# Mutating a nanobody against a Eubacteriales RNA-binding protein

A tyrosine sits at the end of a strand, just ahead of a loop rich in charged side chains. It marks the site studied here on an RNA-binding protein from Eubacteriales, possibly a single domain of that protein. The binder is a 125-residue nanobody, numbered sequentially along its chain. Nothing is measured in a lab: all structures and outcomes are computed.

Target sequence: MAKIIDLKILPEYFSPVEKGVKKFEIRYNDRDYAVGDMLILREYDGECYTGRRVAVKITYIFNGGTYGVSDGYVILSIEKIKRRDRNVKKNN

Starting nanobody: QVQLVESGGGLVQAGGSLRLACIASGRTSSIIFMAWFRQAPGKEREFVAAIVRRRGNTYYGESVKGRFTISRDNAKNTVYLQMNRLKPEDTAVYFCAADTDSSGNPSRAKYYSFWGQGTQVTVSS

The two are predicted to dock like this:
Amino acid sequence: MAKIIDLKILPEYFSPVEKGVKKFEIRYNDRDYAVGDMLILREYDGECYTGRRVAVKITYIFNGGTYGVSDGYVILSIEKIKRRDRNVKKNN
Amino acid sequence: QVQLVESGGGLVQAGGSLRLACIASGRTSSIIFMAWFRQAPGKEREFVAAIVRRRGNTYYGESVKGRFTISRDNAKNTVYLQMNRLKPEDTAVYFCAADTDSSGNPSRAKYYSFWGQGTQVTVSS
């Protein structure tokens, strides 16, 4: 079952994802990300959440430890999801 | 809600060692990353080290790599920073920080929601 994972994202990275231009996220794998998981990227300006968010689906995962990407990090391929698809149930 | 209290700062001669501690209280089970940052007068805040609470992985800033070691004692909700071969350039206020909302980025200060008040480290030549 796909998980729903909330993540902070700074405004400079939020905008390109929301526009559909930035199609990846680089994160430390503290959540055991899997293909098909949904990320709710919540814009955070360094002091508070702005109220903006974007839902994306993980479509591919590159695991770090090679190609200059630090061990423990992942590069997540993401695509924006249609509003209908965002109704995937959150974990307990 | 997490509270962080630093201790162990002080005055030390160049080449010496110092060990900082940061005790977390409150909702400590929600902590994902614990980190140390430092700020010298007139300088921007600098990432020093971070540790992943659950897995224990560590990350270091380039200026301290090989000299500083971050470690944790989860039973005591405490993170330590062992600082060896100290230089005058290490003089700063050292802040403990905690990230509870999953940033996935342990080196970016803007993502840390909880901060201690800081402890002064002064390294004399």
């Amino acid at each position: 079952m796909a998980k729903i994972i909330d993540l902070k994202i700074l405004p400079e990275y939020f905008s390109p994802v929301e526009k559909g231009v930035k199609k990846f996220e680089i994160r430390y794998n503290d959540r055991d990300y899997a293909v098909g998981d949904m990320l709710i990227l919540r814009e955070y300006d360094g002091e508070c959440y702005t109220g903006r968010r974007v839902a994306v689906k993980i479509t591919y995962i590159f695991n770090g430890g090679t190609y200059g990407v630090s061990d423990g990090y992942v590069i997540l391929s993401i695509e924006k999801i249609k509003r209908r698809d965002r109704n995937v149930k959150k974990n307990n | 809600q997490v509270q962080l209290v630093e201790s162990g700062g002080g005055l030390v001669q160049a080449g010496g060692s110092l060990r900082l501690a940061c005790i977390a209280s409150g909702r400590t089970s929600s902590i994902i990353f614990m980190a140390w940052f430092r700020q010298a007068p007139g300088k921007e805040r600098e990432f020093v080290a971070a540790i992943v609470r659950r897995r224990g992985n560590t990350y270091y800033g380039e200026s301290v790599k090989g000299r500083f070691t971050i470690s944790r004692d989860n039973a005591k909700n405490t993170v330590y920073l062992q600082m060896n071969r100290l230089k005058p350039e290490d003089t700063a206020v050292y802040f403990c920080a905690a990230d509870t909302d999953s940033s996935g980025n342990p080196s970016r200060a803007k993502y840390y929601s909880f901060w201690g008040q800081g402890t002064q480290v002064t390294v004399s030549s």

The tyrosine is the target's Y28, and the starting nanobody rests F33 and V52 against it. The CDR3 loop reaches the target's K8, L10 and E12. Each trial mutates the running best and is compared with it.

## Trial 1: Positions 57 and 108

Changing N to S at position 57 (CDR2) and R to Y at position 108 (CDR3) leaves predicted affinity about the same. Either residue at 57 only grazes the target's Y28. Position 108 trades a salt bridge with the target's E12 for ring contact with L10, while the binder's S102 and S103 gain contacts. These changes may offset one another, and the starting design stays.

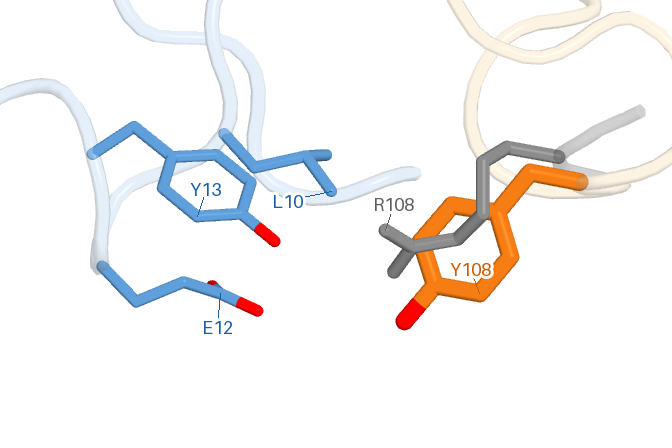
R to Y at position 108, with the old side chain gray, the new one orange and the target's L10, E12 and Y13 blue. The close-ups each come from a single predicted structure, whose polar contacts are dashed; some don't hold up in repeat predictions, and the text doesn't count them.

## Trial 2: Positions 102 and 108

S to V at position 102 and R to N at position 108, both in CDR3, have a neutral predicted effect. Valine lies against the target's L7, D30 and R31, which serine only brushed, and its backbone hydrogen bonds to R27. Asparagine gives up the salt bridge to the target's E12. Again a gain may balance a loss, and neither mutation is kept.

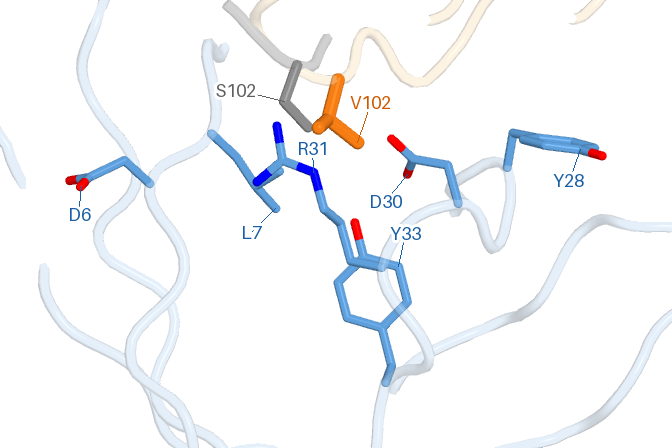
S to V at position 102, with the target's L7, D30 and R31.

## Trial 3: Positions 32 and 55

With I to Q at position 32 (CDR1) and R to N at position 55 (CDR2), the nanobody is a poorer predicted binder. The isoleucine lay against the target's D30, and the arginine skimmed Y28. The variant cannot be placed reliably, so its contacts offer no explanation. It is dropped.

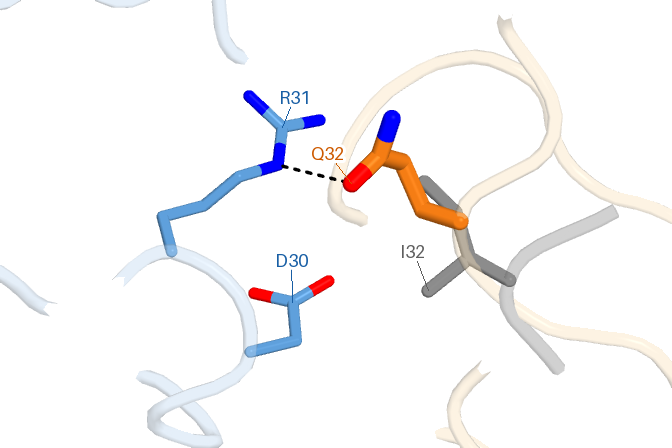
I to Q at position 32, with the target's D30 and R31.

## Trial 4: Positions 55 and 111

R to L at position 55 and Y to F at position 111 (CDR3) are expected to reduce affinity. The binder's Y111 touched the target's L10 and hydrogen bonded to K8 through its backbone. Phenylalanine could in principle do both, which casts some suspicion on position 55, but the new pose is too uncertain to tell. Both are discarded.

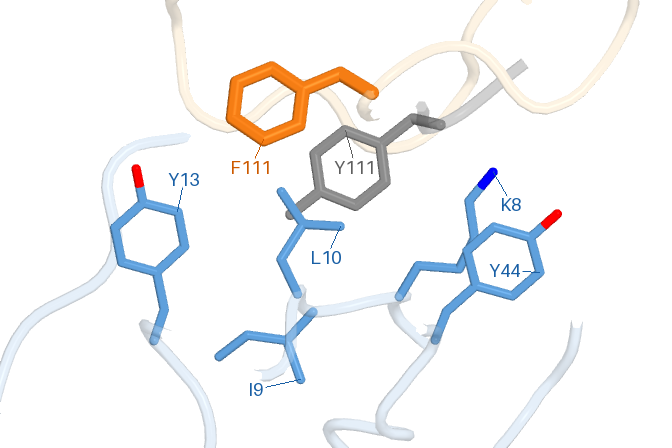
Y to F at position 111, with the target's K8, L10 and Y13.

## Trial 5: Positions 55 and 113

The predicted effect of R to K at position 55 with S to D at position 113 (CDR3) is negligible. Lysine preserves the positive charge and the faint contact with the target's Y28. Aspartate turns a hydrogen bond with the target's K8 into a salt bridge, perhaps adding little because the binder's D99 already pairs with that lysine. The running best stands.

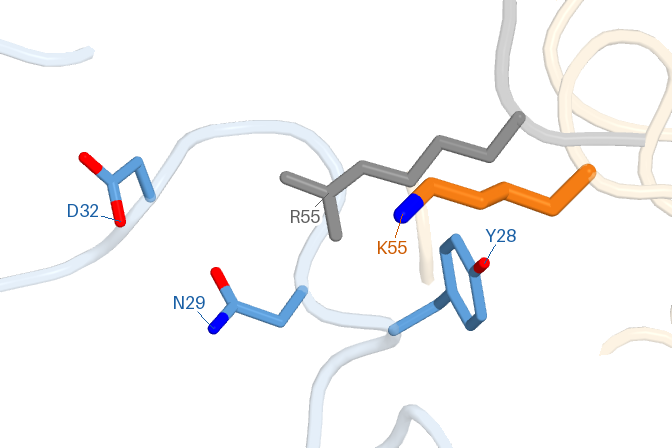
R to K at position 55, with the target's Y28, N29 and D32.

## Trial 6: Positions 57 and 111

Mutating N to R at position 57 and Y to N at position 111 gives a poorer predicted binder. Asparagine offers less nonpolar surface than tyrosine for the target's L10, and arginine adds bulk near Y28. Either could matter, but no dependable pose shows which. The pair is set aside.

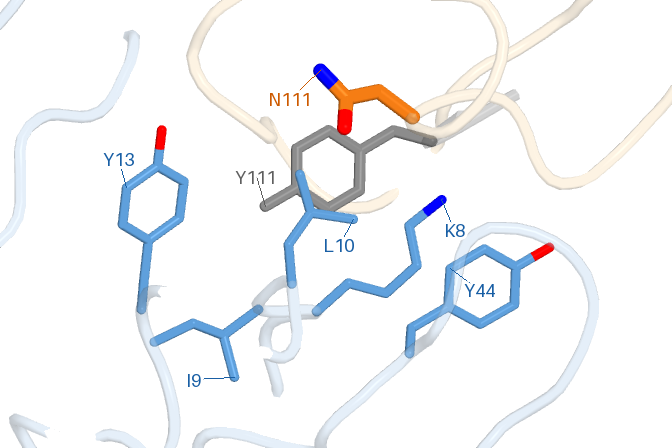
Y to N at position 111, with the target's K8, L10 and Y13.

## Trial 7: Positions 101 and 111

For D to E at position 101 and Y to G at position 111, both in CDR3, the predicted effect is negative. The aspartate touched the target's K8 and hydrogen bonded to Y49. Glutamate lengthens that side chain, while glycine leaves none to cover the target's L10. Lost nonpolar contact is a plausible cause, though the pose is unresolved. Neither mutation is retained.

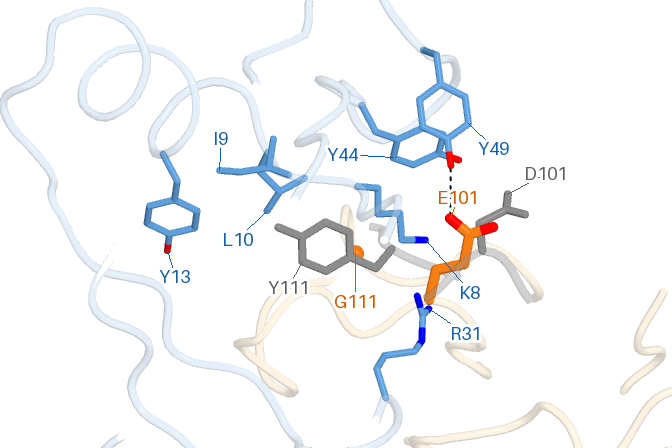
D to E at position 101 and Y to G at position 111, with the target's K8, L10 and Y49.

## Trial 8: Position 52

V to T at position 52 (CDR2) is expected to enhance affinity. Threonine has nearly the shape of valine, so it still fits against the target's Y28, and it now hydrogen bonds to that tyrosine too. Elsewhere, the binder's R54 gains a salt bridge with the target's D32, and CDR3 adds contacts with K8.

This mutation is made alone, so the credit is its own. The likely lesson is that a hydroxyl helps when it finds a partner without spoiling the fit. The variant becomes the running best.

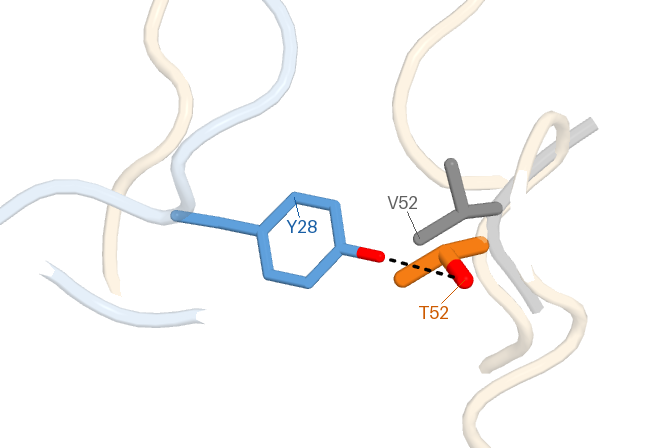
V to T at position 52, with the target's Y28.

## Trial 9: Positions 103 and 108

Combining S to Y at position 103 (CDR3) with R to I at position 108 yields a poorer predicted binder. The serine paired backbone to backbone with the target's Y28, and the arginine bonded to E12 and Y13. Since earlier variants tolerated losing that arginine, crowding by the new ring is a reasonable guess, with no trustworthy pose to confirm it. The running best is unchanged.

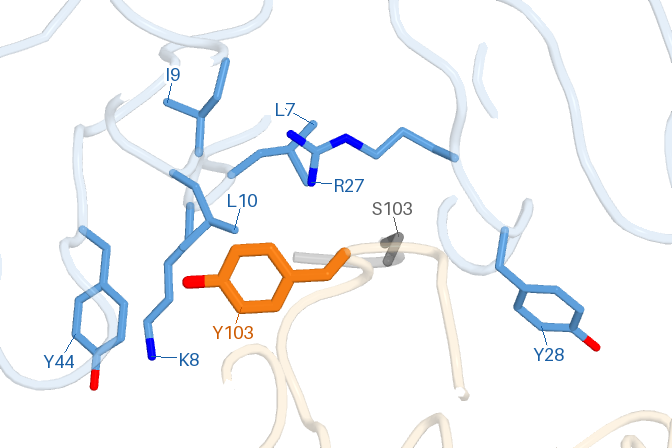
S to Y at position 103, with the target's K8, R27 and Y28.

## Trial 10: Positions 100 and 106

T to M at position 100 and P to W at position 106, both in CDR3, are expected to reduce affinity sharply. The threonine's backbone hydrogen bonded to the target's R31, and the proline barely reached Y73. Adding bulk and removing proline's constraint may reshape the loop, but the complex is too uncertain to check. Both are rejected.

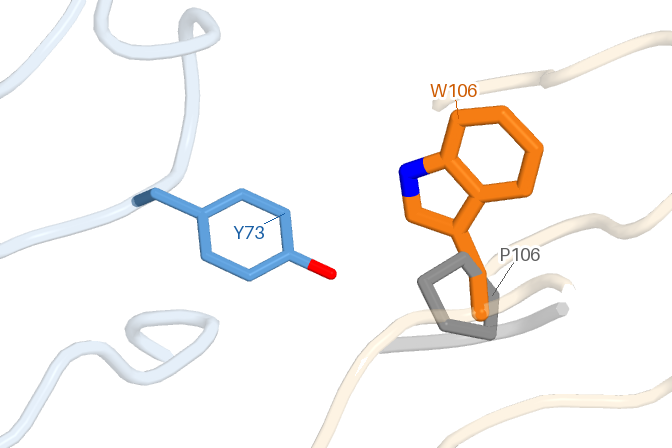
P to W at position 106, with the target's Y73.

## Trial 11: Positions 33 and 55

F to W at position 33 (CDR1) together with R to W at position 55 makes a far poorer predicted binder. The phenylalanine rested on the target's Y28, and the arginine lightly touched Y28, N29 and G72. Tryptophans may not fit around that tyrosine, although no reliable pose emerges to show it. The variant is abandoned.

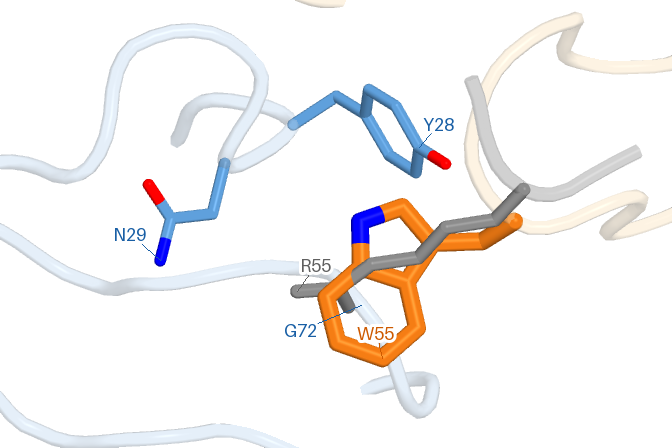
R to W at position 55, with the target's Y28, N29 and G72.

## Trial 12: Position 32

The predicted effect of I to R at position 32 is positive. Isoleucine simply touched the target's D30, whereas arginine hydrogen bonds to its backbone and lies along the target's R31, despite their like charges. The binder's R55 gains a salt bridge with the target's D71, while the binder's D101 loses one with K8.

A long hydrogen bond donor seems to suit this polar loop better than a hydrocarbon does. Glutamine appeared here in a poorer variant, but alongside a second mutation. The arginine joins the running best.

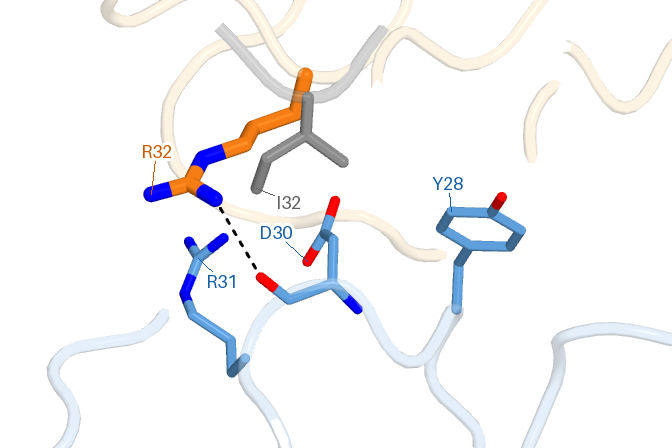
I to R at position 32, with the target's Y28, D30 and R31.

## Trial 13: Positions 33 and 102

F to M at position 33 with S to A at position 102 has a strongly negative predicted effect. The aromatic ring facing the target's Y28 is gone, as is the hydroxyl of a serine that touched K8. Valine was tolerated at 102 earlier, so the ring is the likelier loss, though the variant's placement is doubtful. Neither change survives.

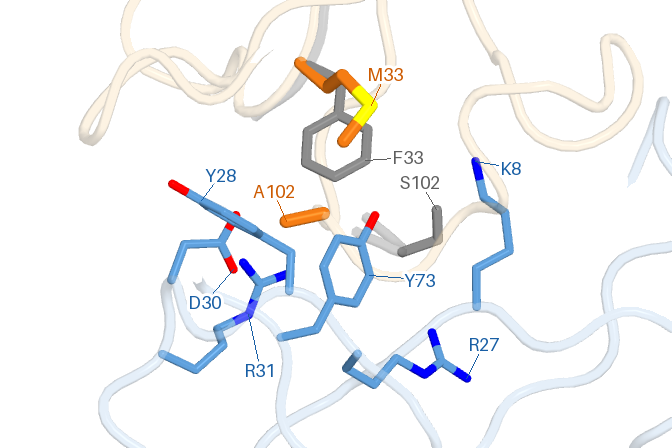
S to A at position 102 and F to M at position 33, laid onto the earlier design's pose, with the target's K8, R27 and Y28.

## Trial 14: Positions 103 and 111

S to L at position 103 and Y to L at position 111 produce a better predicted binder. L103 keeps the backbone pairing with the target's Y28, loses a hydrogen bond to D30 and gains one from its backbone to Y73. The binder's L111 nestles against the target's K8 and L10, with a backbone hydrogen bond to K8. The binder's D99 also regains its salt bridge to that lysine.

Leucine may supply the nonpolar surface that asparagine and glycine lacked at 111, in a different shape from phenylalanine. The contributions cannot be separated, and both leucines carry forward.

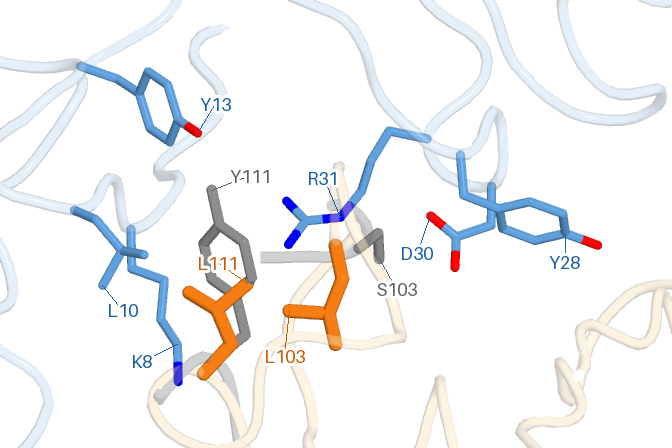
S to L at position 103 and Y to L at position 111, with the target's K8, L10, Y28 and D30.

## Trial 15: Positions 108 and 110

R to D at position 108 and K to R at position 110 (CDR3) are together expected to enhance affinity. Position 108 surrenders its salt bridge with the target's E12 and only brushes L10. Position 110, previously against the target's G46, now covers L10 and takes over the bridge to E12. Arginine can do both because its charged tip sits on a long, partly nonpolar stem. This handover may explain the gain, and the pair enters the running best.

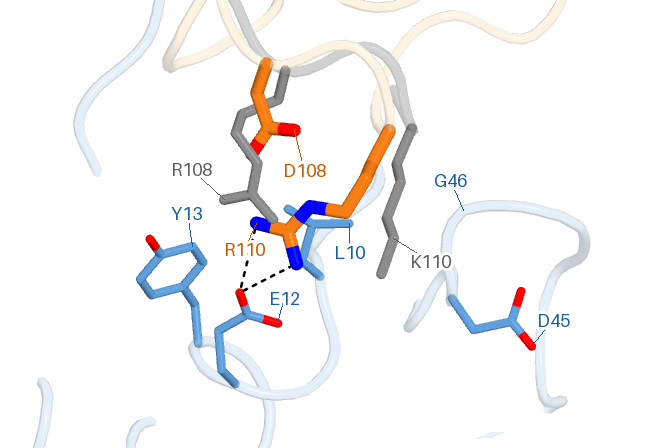
K to R at position 110 and R to D at position 108, with the target's L10, E12 and G46.

## Trial 16: Positions 54 and 100

After R to S at position 54 (CDR2) and T to D at position 100, the nanobody is a better predicted binder. The arginine's contacts with the target's D30 and D32, including a salt bridge, give way to a serine hydrogen bond with Y28. Aspartate, like threonine, hardly meets the target's R31, though its charge may help at a distance. The contacts do not settle which mutation matters, and both are kept.

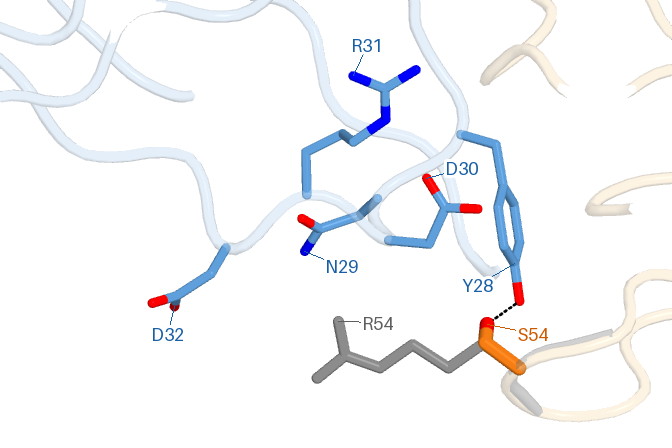
R to S at position 54, with the target's Y28, D30 and D32.

## Trial 17: Positions 33 and 59

F to D at position 33 and Y to A at position 59 (CDR2) are expected to reduce affinity greatly. Aspartate replaces the ring contact on the target's Y28 with a negative charge near D30, where repulsion is likely. Alanine loses the tyrosine's hold on the target's D71 and Y73 and meets Y28 instead. The pose shifts, and the binder's R32 lets go of the target's D30. The variant is not kept.

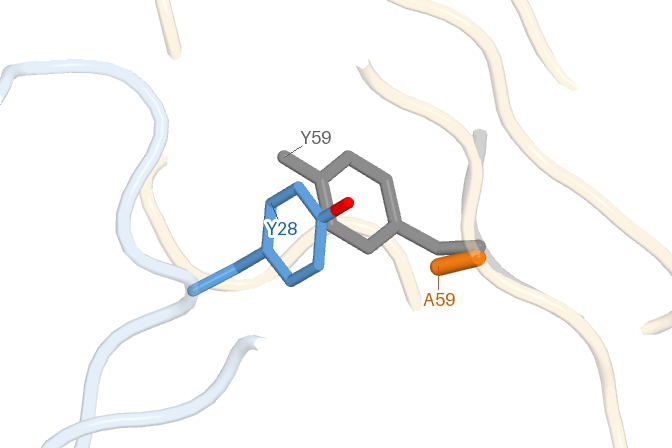
Y to A at position 59, with the old binder laid onto the new pose and the target's Y28 drawn.

## Trial 18: Position 59

Y to F at position 59 leaves predicted affinity essentially unchanged. The hydrogen bond to the backbone of the target's D71 disappears, while the ring stays against Y73. The hydroxyl therefore seems dispensable. The running best keeps its tyrosine.

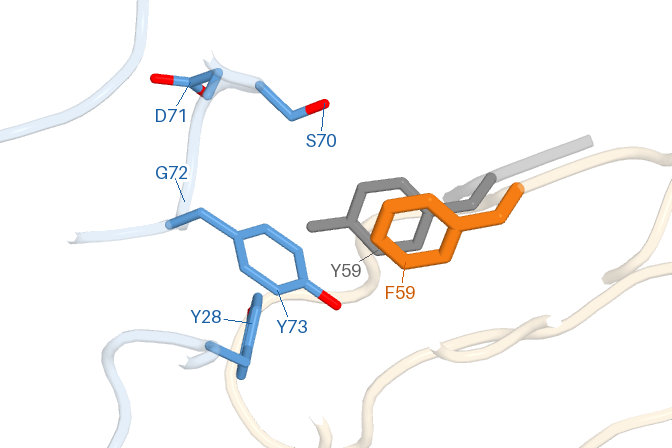
Y to F at position 59, with the target's D71 and Y73.

## The resulting design

The best design overall comes from trial 16. It carries R32, T52, S54, D100, L103, D108, R110 and L111, and it is a far better predicted binder than the start, with a confidently modelled interface.

Final nanobody: QVQLVESGGGLVQAGGSLRLACIASGRTSSIRFMAWFRQAPGKEREFVAAITRSRGNTYYGESVKGRFTISRDNAKNTVYLQMNRLKPEDTAVYFCAADDDSLGNPSDARLYSFWGQGTQVTVSS

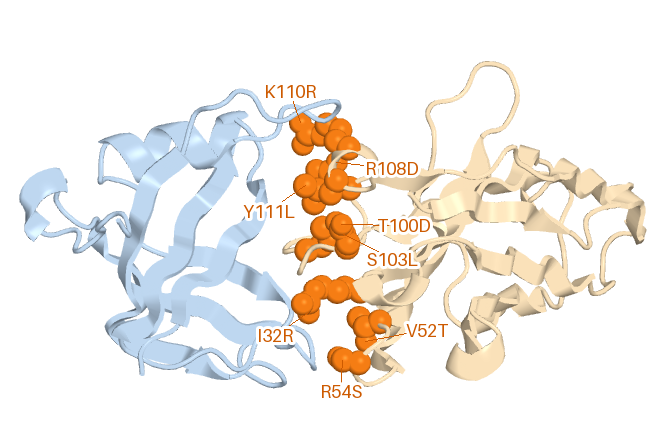
The whole final complex, with the target pale blue, the binder pale orange and the side chains that differ from the start as orange spheres.

## What this target wants

The predictions favor surrounding the target's Y28 with both ring contact and hydrogen bonds. The binder supplies phenylalanine at 33, small polar side chains at 52, 54 and 57, and backbone pairing at 103. Nearby, they favor arginine at 32 for the target's D30 and an aromatic ring at 59 for its Y73.

Along CDR3, the favored design uses aspartates at 99 and 101 for the target's K8 and R31, leucine at 111 against K8 and L10, and arginine at 110 to span L10 and E12.

The predictions argue against replacing the binder's F33, removing the positive charge at 55, putting asparagine or glycine at 111, or adding large rings at 103 or 106. These warnings all come from paired mutations, so they are less certain than the predicted gains from threonine at 52 and arginine at 32, each tried alone.